The target is a glycosyltransferase from Synechococcales, and the binder is a minibinder of 74 residues.

Target sequence: MHRALLTFAQALLIEPRCPICYGPWDSPLPPTATCTTCMDALALPSQGLKGLLPLPWCALGTYAGPLRQLLLKLRERRQGKALAALVQLLSDRFTLPATAVLVPIPSWKRRRSNPLPQRIALGLGRPTEELLHRTRAGLSQHHLNKRQRQTNLMGVFQTCPLPHHQALSSVWLVDDILTTGSTALAARQALEAAGHRVAGLICLGRTPSKERRR

Starting binder, the first baseline: MLIYIRARDAEEHAEVVALVEAAAGGSDRITIYANSFPGYDDRGRPAQVYRVVVDIEDLDGEVELTAAEVLRLR

The predicted pose of the binder on its target:
Amino acid sequence: MHRALLTFAQALLIEPRCPICYGPWDSPLPPTATCTTCMDALALPSQGLKGLLPLPWCALGTYAGPLRQLLLKLRERRQGKALAALVQLLSDRFTLPATAVLVPIPSWKRRRSNPLPQRIALGLGRPTEELLHRTRAGLSQHHLNKRQRQTNLMGVFQTCPLPHHQALSSVWLVDDILTTGSTALAARQALEAAGHRVAGLICLGRTPSKERRR
Amino acid sequence: MLIYIRARDAEEHAEVVALVEAAAGGSDRITIYANSFPGYDDRGRPAQVYRVVVDIEDLDGEVELTAAEVLRLR
Repeated sequence: MHRALLTFAQALLIEPRCPICYGPWDSPLPPTATCTTCMDALALPSQGLKGLLPLPWCALGTYAGPLRQLLLKLRERRQGKALAALVQLLSDRFTLPATAVLVPIPSWKRRRSNPLPQRIALGLGRPTEELLHRTRAGLSQHHLNKRQRQTNLMGVFQTCPLPHHQALSSVWLVDDILTTGSTALAARQALEAAGHRVAGLICLGRTPSKERRR
Repeated sequence: MLIYIRARDAEEHAEVVALVEAAAGGSDRITIYANSFPGYDDRGRPAQVYRVVVDIEDLDGEVELTAAEVLRLR
């Protein structure tokens, strides 16, 4: 009994680690998704960020500084627990309508890992439909100059039919970073052509205004 | 790697969550998503969806399993 009590007490003293920095937590029962050091360093706005242009959007924070560095790291080598912590912080700031259905924007850049938008949607824990696929024209863009690529953005996505659904009335696009919004607008256009209503986009990072002009 | 596990009801979902958490919940390389939400069954009829997703870092691929298949591994 004395050794069993010690073993039980030692199991209760398991030191949790911050999913972002892997350092110790300030408390054994974390009330937040990250340690206080990471919360301070990320300096995330308490209410997140919202905007209407180029389409209605909400974001965890500005794609700059420590958040930018973390998101770049996650794009190159996904760290599932770190991503889940950022998504928890996003969920703490935004409540999507009960009718919302998430549609992740597909990406072809990350050969070794699944796309971040798909994993963000998994972490949000809402109804999710993988309705968007890149077309064959989008796959051929490496042969095009800048002007030709802009023209092809109109046909970058196609939708798959929903055998179990009619048209969705409250689609929320999911992406990791919202930059100019050109990809999001192409995704919205494809979904609207299929009869769905796109209510907005949710993401982790939104670029600063001066970078959006590029 | 994403392993999608679909359960038929809340009891089966809880059993899968318990098994997966016991097997992999302590790993730094594995993230477990356990969710339920209204959706549709395989025949397109309205149904509650019970889903567990196991995300394994640094492995590629997606696999779909039923809860029954996973629970037979006990």

Both the structures and the outcomes below were computed with a structure prediction model, and no experiment has tested them.

The first candidate carried two mutations, p.Leu2Asn on the first strand and p.Asp28Gln in a loop. Predicted affinity was lower, so the baseline stayed as it was. Leu2 had rested against the target's Arg119 and Leu122. Asn2 gave up both contacts and formed a hydrogen bond to the target's Asn114 instead. At position 28, a slight contact with the target's Lys81 disappeared, while Gln28 settled against its Tyr22. The binder's Asp55 also lost its packing against Arg119. Replacing a greasy side chain with a polar one beside Leu122 probably hurt, but the two mutations were not tested apart.

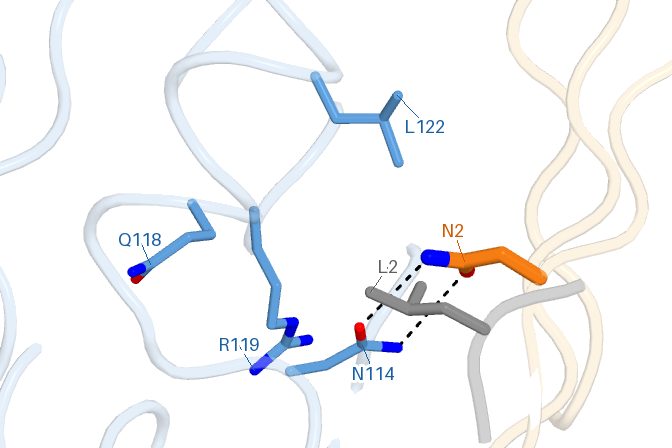
p.Leu2Asn, with the old side chain in gray, the new one in orange and the target's Asn114, Gln118, Arg119 and Leu122 in blue. Throughout, dashed lines are the polar contacts of just the one model drawn; the text goes by what most predictions agree on, which may be fewer bonds.

The next candidate tested p.Asn35Asp, on the binder's second strand. It brought a predicted loss, and the baseline was kept. Asn35 had sat against the target's Gly125, and Asp35 did the same. The backbones of Ile56 and Leu59 in the binder even picked up hydrogen bonds to the target's Arg78. The contacts therefore don't explain the loss. What changed at the position itself was an uncharged amide becoming a negative charge of almost the same size.

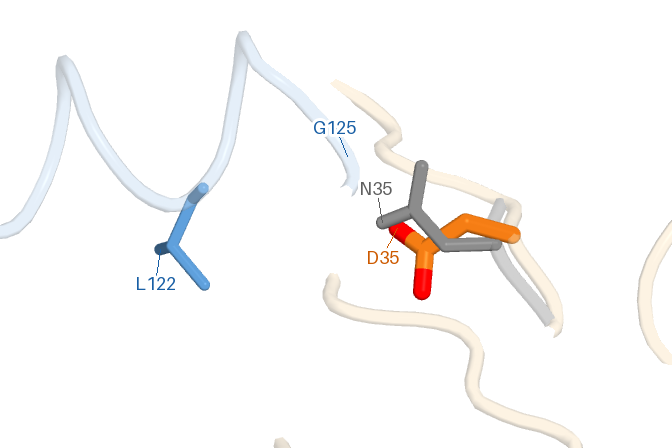
p.Asn35Asp, with the target's Leu122 and Gly125.

With p.Val53Phe, the third candidate changed the middle of the interface, on the third strand. Predicted affinity decreased sharply, and the mutation was dropped. Val53 had nestled against the target's Leu122, but with Phe53 the model no longer placed the binder with confidence. Both side chains are hydrophobic, so the likely problem was size: the phenyl ring is much bulkier than valine and may not have fitted.

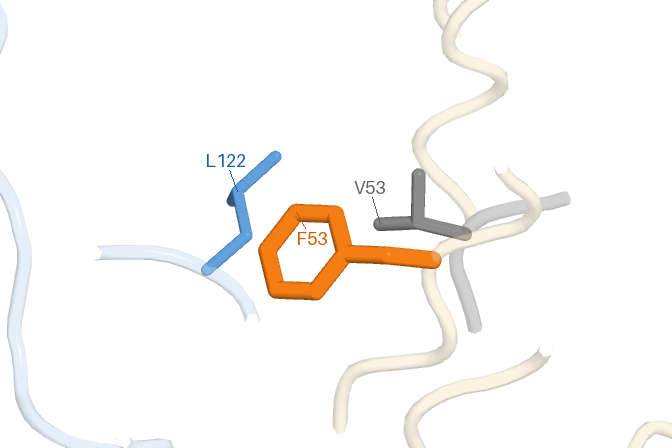
p.Val53Phe, with the target's Leu122.

Two mutations came together in the fourth candidate: p.Thr31His on the second strand and p.Tyr40Asp in a loop. The result was a large predicted loss, and the baseline did not change. Thr31 had done two jobs, lying against the target's Gly80 and using its side chain to hydrogen-bond to the backbone of Lys81. Tyr40 had stacked against the target's His165. Neither replacement had a reliable placement. Histidine is larger than threonine and aspartate lacks tyrosine's ring, so either change could have done the damage.

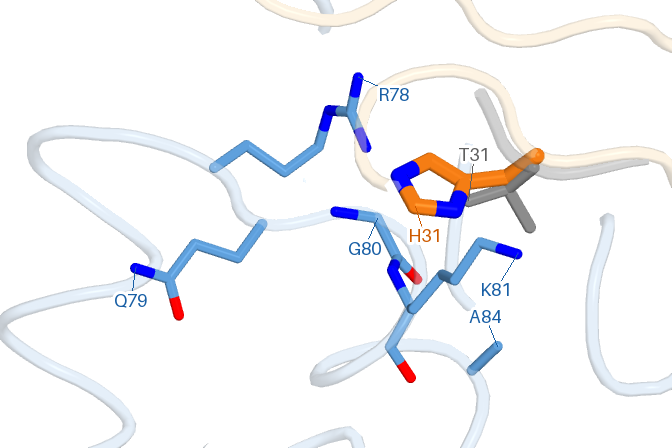
p.Thr31His, with the target's Arg78, Gln79, Gly80, Lys81 and Ala84.

The fifth candidate, p.Ile30Arg, altered the residue next to Thr31. Predicted affinity was far lower, and the baseline remained in place. Ile30 had made only slight contact with the target's Lys81, yet with Arg30 the predicted complex lost its confident arrangement. A plausible reason is charge, since the mutation put a positive side chain close to a lysine.

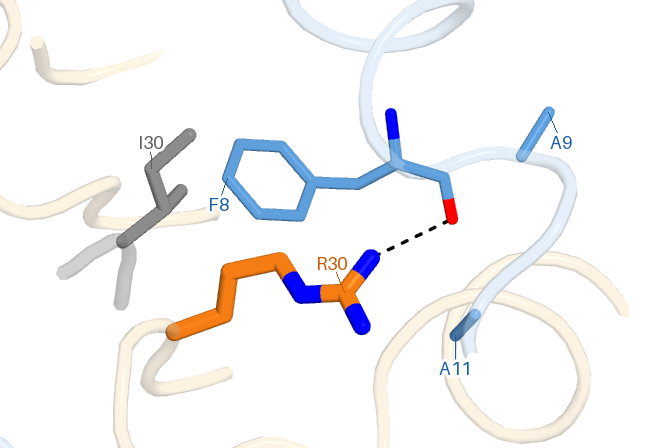
p.Ile30Arg, with the target's Phe8, Ala9 and Ala11.

Next came p.Arg51Met, on the third strand. This too was a large predicted loss, and Arg51 was retained. Arg51 had only grazed the target's Leu122, so its direct contacts give little reason for such a drop. With Met51 the model again found no dependable placement. The mutation removed a charged, polar side chain, which may have mattered for more than contact with the target.

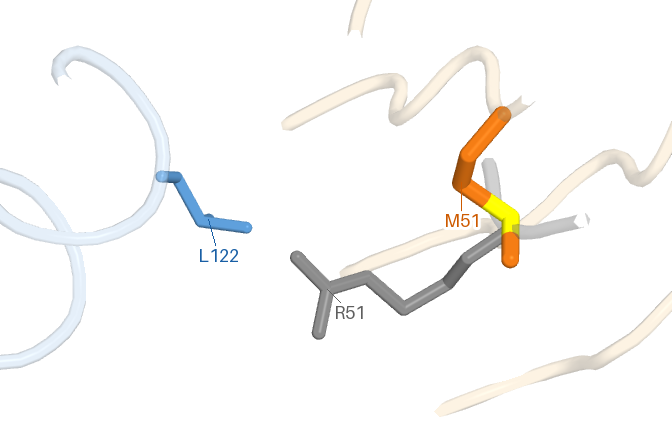
p.Arg51Met, with the target's Leu122.

The seventh candidate paired p.Leu2Met with p.Arg43Tyr, the latter in a loop. Predicted affinity was lower, and neither mutation was carried forward. The binder shifted on the target. Met2 made only light contact with the target's Arg78 and Leu122, where Leu2 had been firmly seated against Arg119 and Leu122. Arg43 had lightly touched His164, and Tyr43 held no steady contact. Asp55 again lost its packing against Arg119. Weaker packing at position 2 may have contributed, but the pairing leaves the cause open.

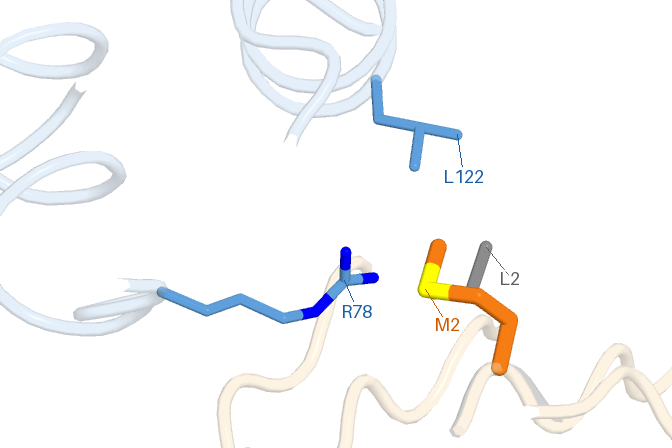
p.Leu2Met, with the target's Arg78 and Leu122.

Another pair followed: p.Arg29Phe in a loop and p.Arg51Gln on the third strand. This candidate showed a predicted gain and became the new baseline, with both mutations carried forward. Arg29 had sat near the target's Arg77, a pairing of like charges, while Phe29 had no steady partner. Gln51 kept the same light touch on Leu122 as Arg51. Elsewhere, Asn35 gained a side-chain hydrogen bond to the backbone of Leu122, while Leu2 lost its packing there. Relief of the repulsion at position 29 is one possible reason, but the pair does not show which mutation helped.

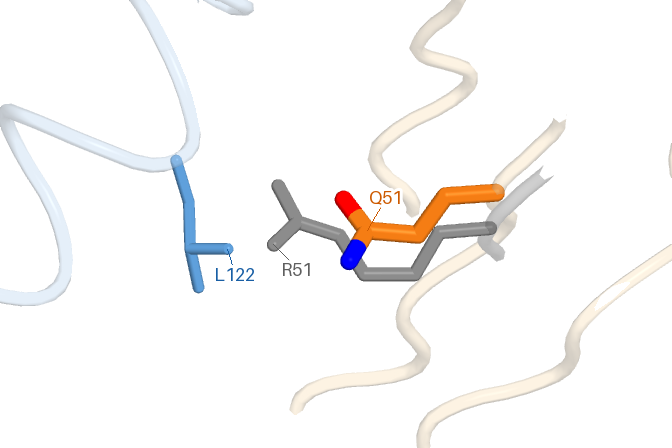
p.Arg51Gln, with the target's Leu122.

The candidate after that returned to position 40 with p.Tyr40Arg. Predicted affinity was essentially unchanged, and the baseline kept its tyrosine. Tyr40 had packed against the target's His165, whereas Arg40 only brushed Gln166. At the same time, Leu2 regained its contact with Leu122, which may have offset the lost aromatic packing.

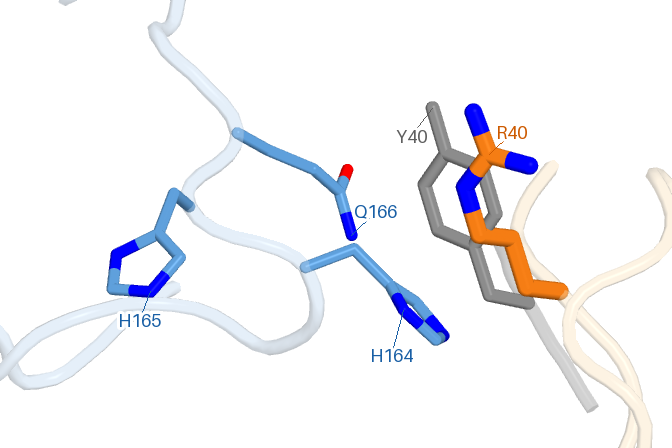
p.Tyr40Arg, with the target's His164, His165 and Gln166.

In the tenth candidate, p.Asp55Glu lengthened an acidic side chain on the third strand. The outcome was a predicted loss, and Asp55 stayed. Asp55 had formed salt bridges with both Arg78 and Arg119 of the target. Glu55 kept the one to Arg119 but lost the one to Arg78. The side-chain hydrogen bonds from Tyr4 and Glu62 to the target's Gln118 vanished as well. The charge was the same, so the extra length probably suited this spot less well.

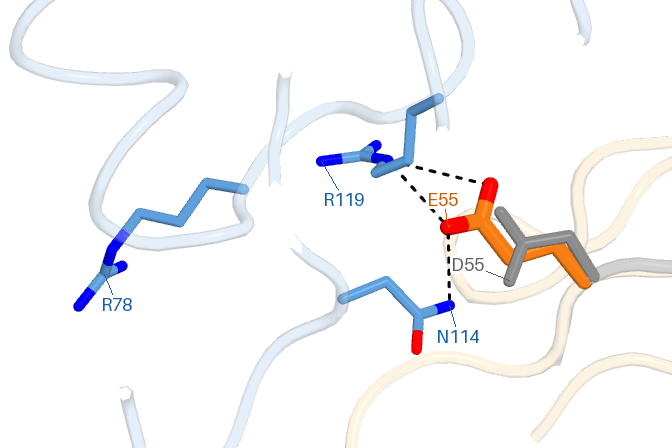
p.Asp55Glu, with the target's Arg78, Asn114 and Arg119.

The opposite swap, p.Glu57Asp, shortened an acidic side chain in a nearby loop. Predicted affinity increased, and Asp57 joined the baseline. Glu57 had lain against the target's Arg78. Asp57 kept that contact, added one with Gln79, and used its side chain to hydrogen-bond to the backbone of Gly80. The shorter acid appeared to fit better here.

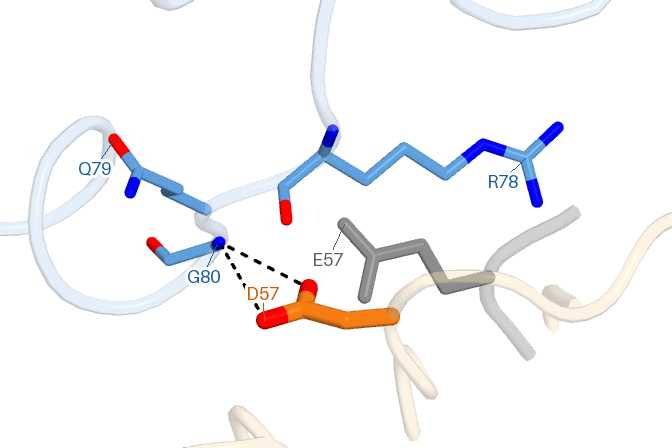
p.Glu57Asp, with the target's Arg78, Gln79 and Gly80.

Position 57 changed again in the twelfth candidate, as p.Asp57Thr, together with p.Leu59Ile in the same loop. Predicted affinity fell steeply, and both mutations were discarded. Thr57 still touched Arg78 but lost Gln79 and the hydrogen bond to Gly80. Ile59 lost the backbone hydrogen bond that Leu59 had made to Arg78. Threonine has no negative charge to offer an arginine, which may be part of the reason, though the mutations were not separated.

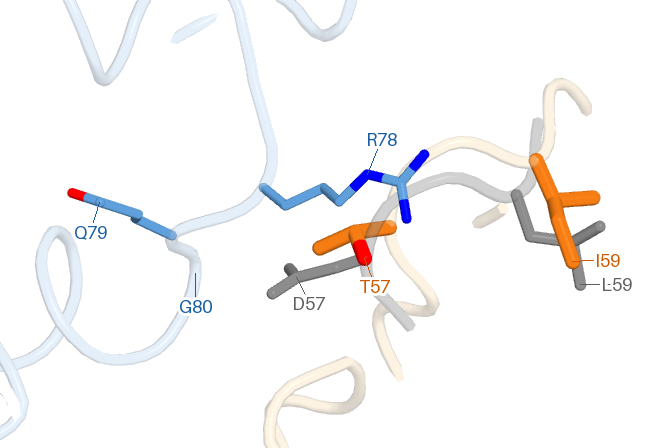
p.Asp57Thr and p.Leu59Ile, with the target's Arg78, Gln79 and Gly80.

The thirteenth candidate carried p.Tyr4His, on the first strand. It gave a predicted gain, and His4 entered the baseline. The contacts would have suggested otherwise: Tyr4 had hydrogen-bonded to the target's Gln118, while His4 only skimmed it, and Leu59 lost its backbone hydrogen bond to Arg78. The improvement remains unexplained by the interface.

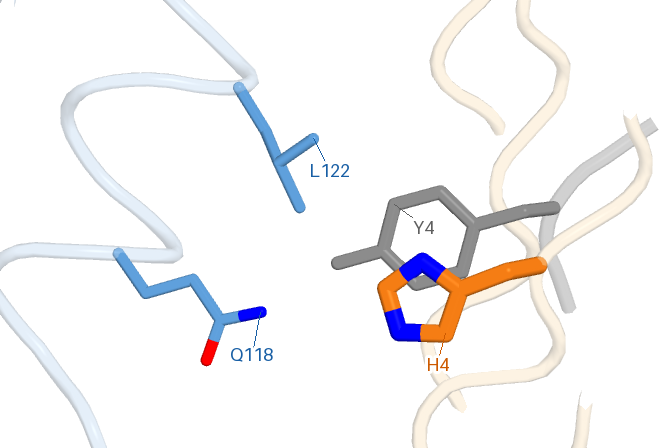
p.Tyr4His, with the target's Gln118 and Leu122.

Then p.Phe29Arg restored the original arginine in the loop. Predicted affinity barely moved, and Phe29 was kept. Neither side chain held a steady contact with the target, while Glu62 ended up near the target's Glu130, a pairing of like charges. The result suggests that position 29 mattered little in this later baseline, so relief of repulsion there may not explain the earlier gain.

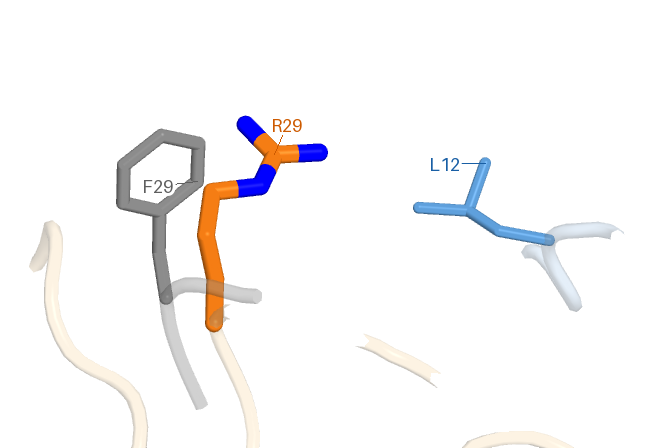
p.Phe29Arg, with the target's Leu12.

The fifteenth candidate, p.Ile30Val, made a gentler change on the second strand. Predicted affinity was about the same, and Ile30 remained. Both residues used their backbone to hydrogen-bond to the target's Lys81, a contact that does not depend on the side chain. Gly44 gained a backbone hydrogen bond to His164, while Glu62 lost its bond to Gln118.

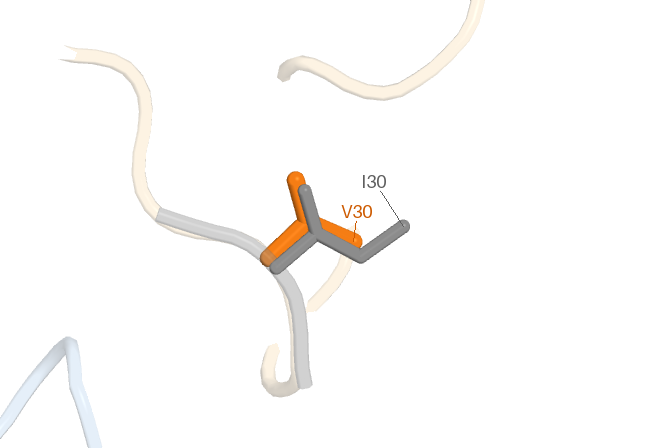
p.Ile30Val, a position with no target residue close enough to be drawn.

That was the end of the series, and the best design was the baseline carrying p.Tyr4His, p.Arg29Phe, p.Arg51Gln and p.Glu57Asp. Its predicted affinity was much higher than that of the starting binder.

Best design: MLIHIRARDAEEHAEVVALVEAAAGGSDFITIYANSFPGYDDRGRPAQVYQVVVDIDDLDGEVELTAAEVLRLR

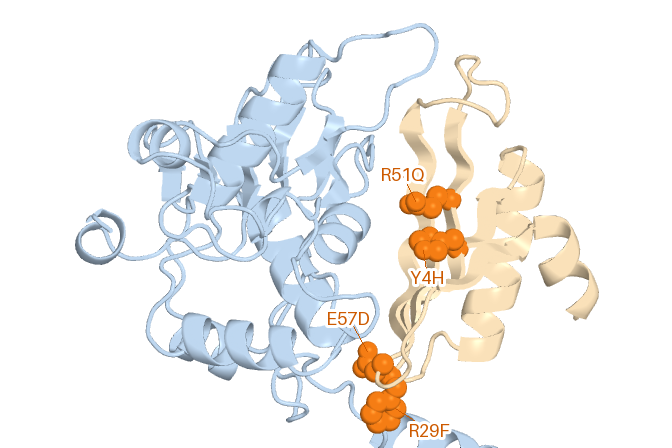
The whole complex, with the target in pale blue, the binder in pale orange and the side chains that differ from the start as orange spheres.

The predictions favor a binder that meets this target's arginines with short acids and its glycine-rich, greasy surface with compact or aromatic side chains. Asp55 bridged Arg78 and Arg119, and Asp57 reached Arg78, Gln79 and the Gly80 backbone; in both places, aspartate did better than glutamate. Position 53 called for something as small as valine beside Leu122. Position 35 favored a neutral asparagine over aspartate.

Thr31 served both Gly80 and Lys81, and its only replacement failed alongside another mutation. Position 30 accepted isoleucine or valine but not arginine. Tyr33, against Leu122 and Gly123, and Phe37, against Arg126 and Pro127, also carried the interface, though neither was varied.

Other positions are less settled. Leucine looked best at position 2, but both alternatives came in pairs. Position 51 did poorly with methionine and accepted glutamine alongside p.Arg29Phe. Position 40 tolerated tyrosine or arginine, and position 4 favored histidine for reasons the contacts do not show. The main things to avoid are bulk at position 53, positive charge at position 30, and loss of the acid at position 57, with the caution that this last change was tested only alongside p.Leu59Ile.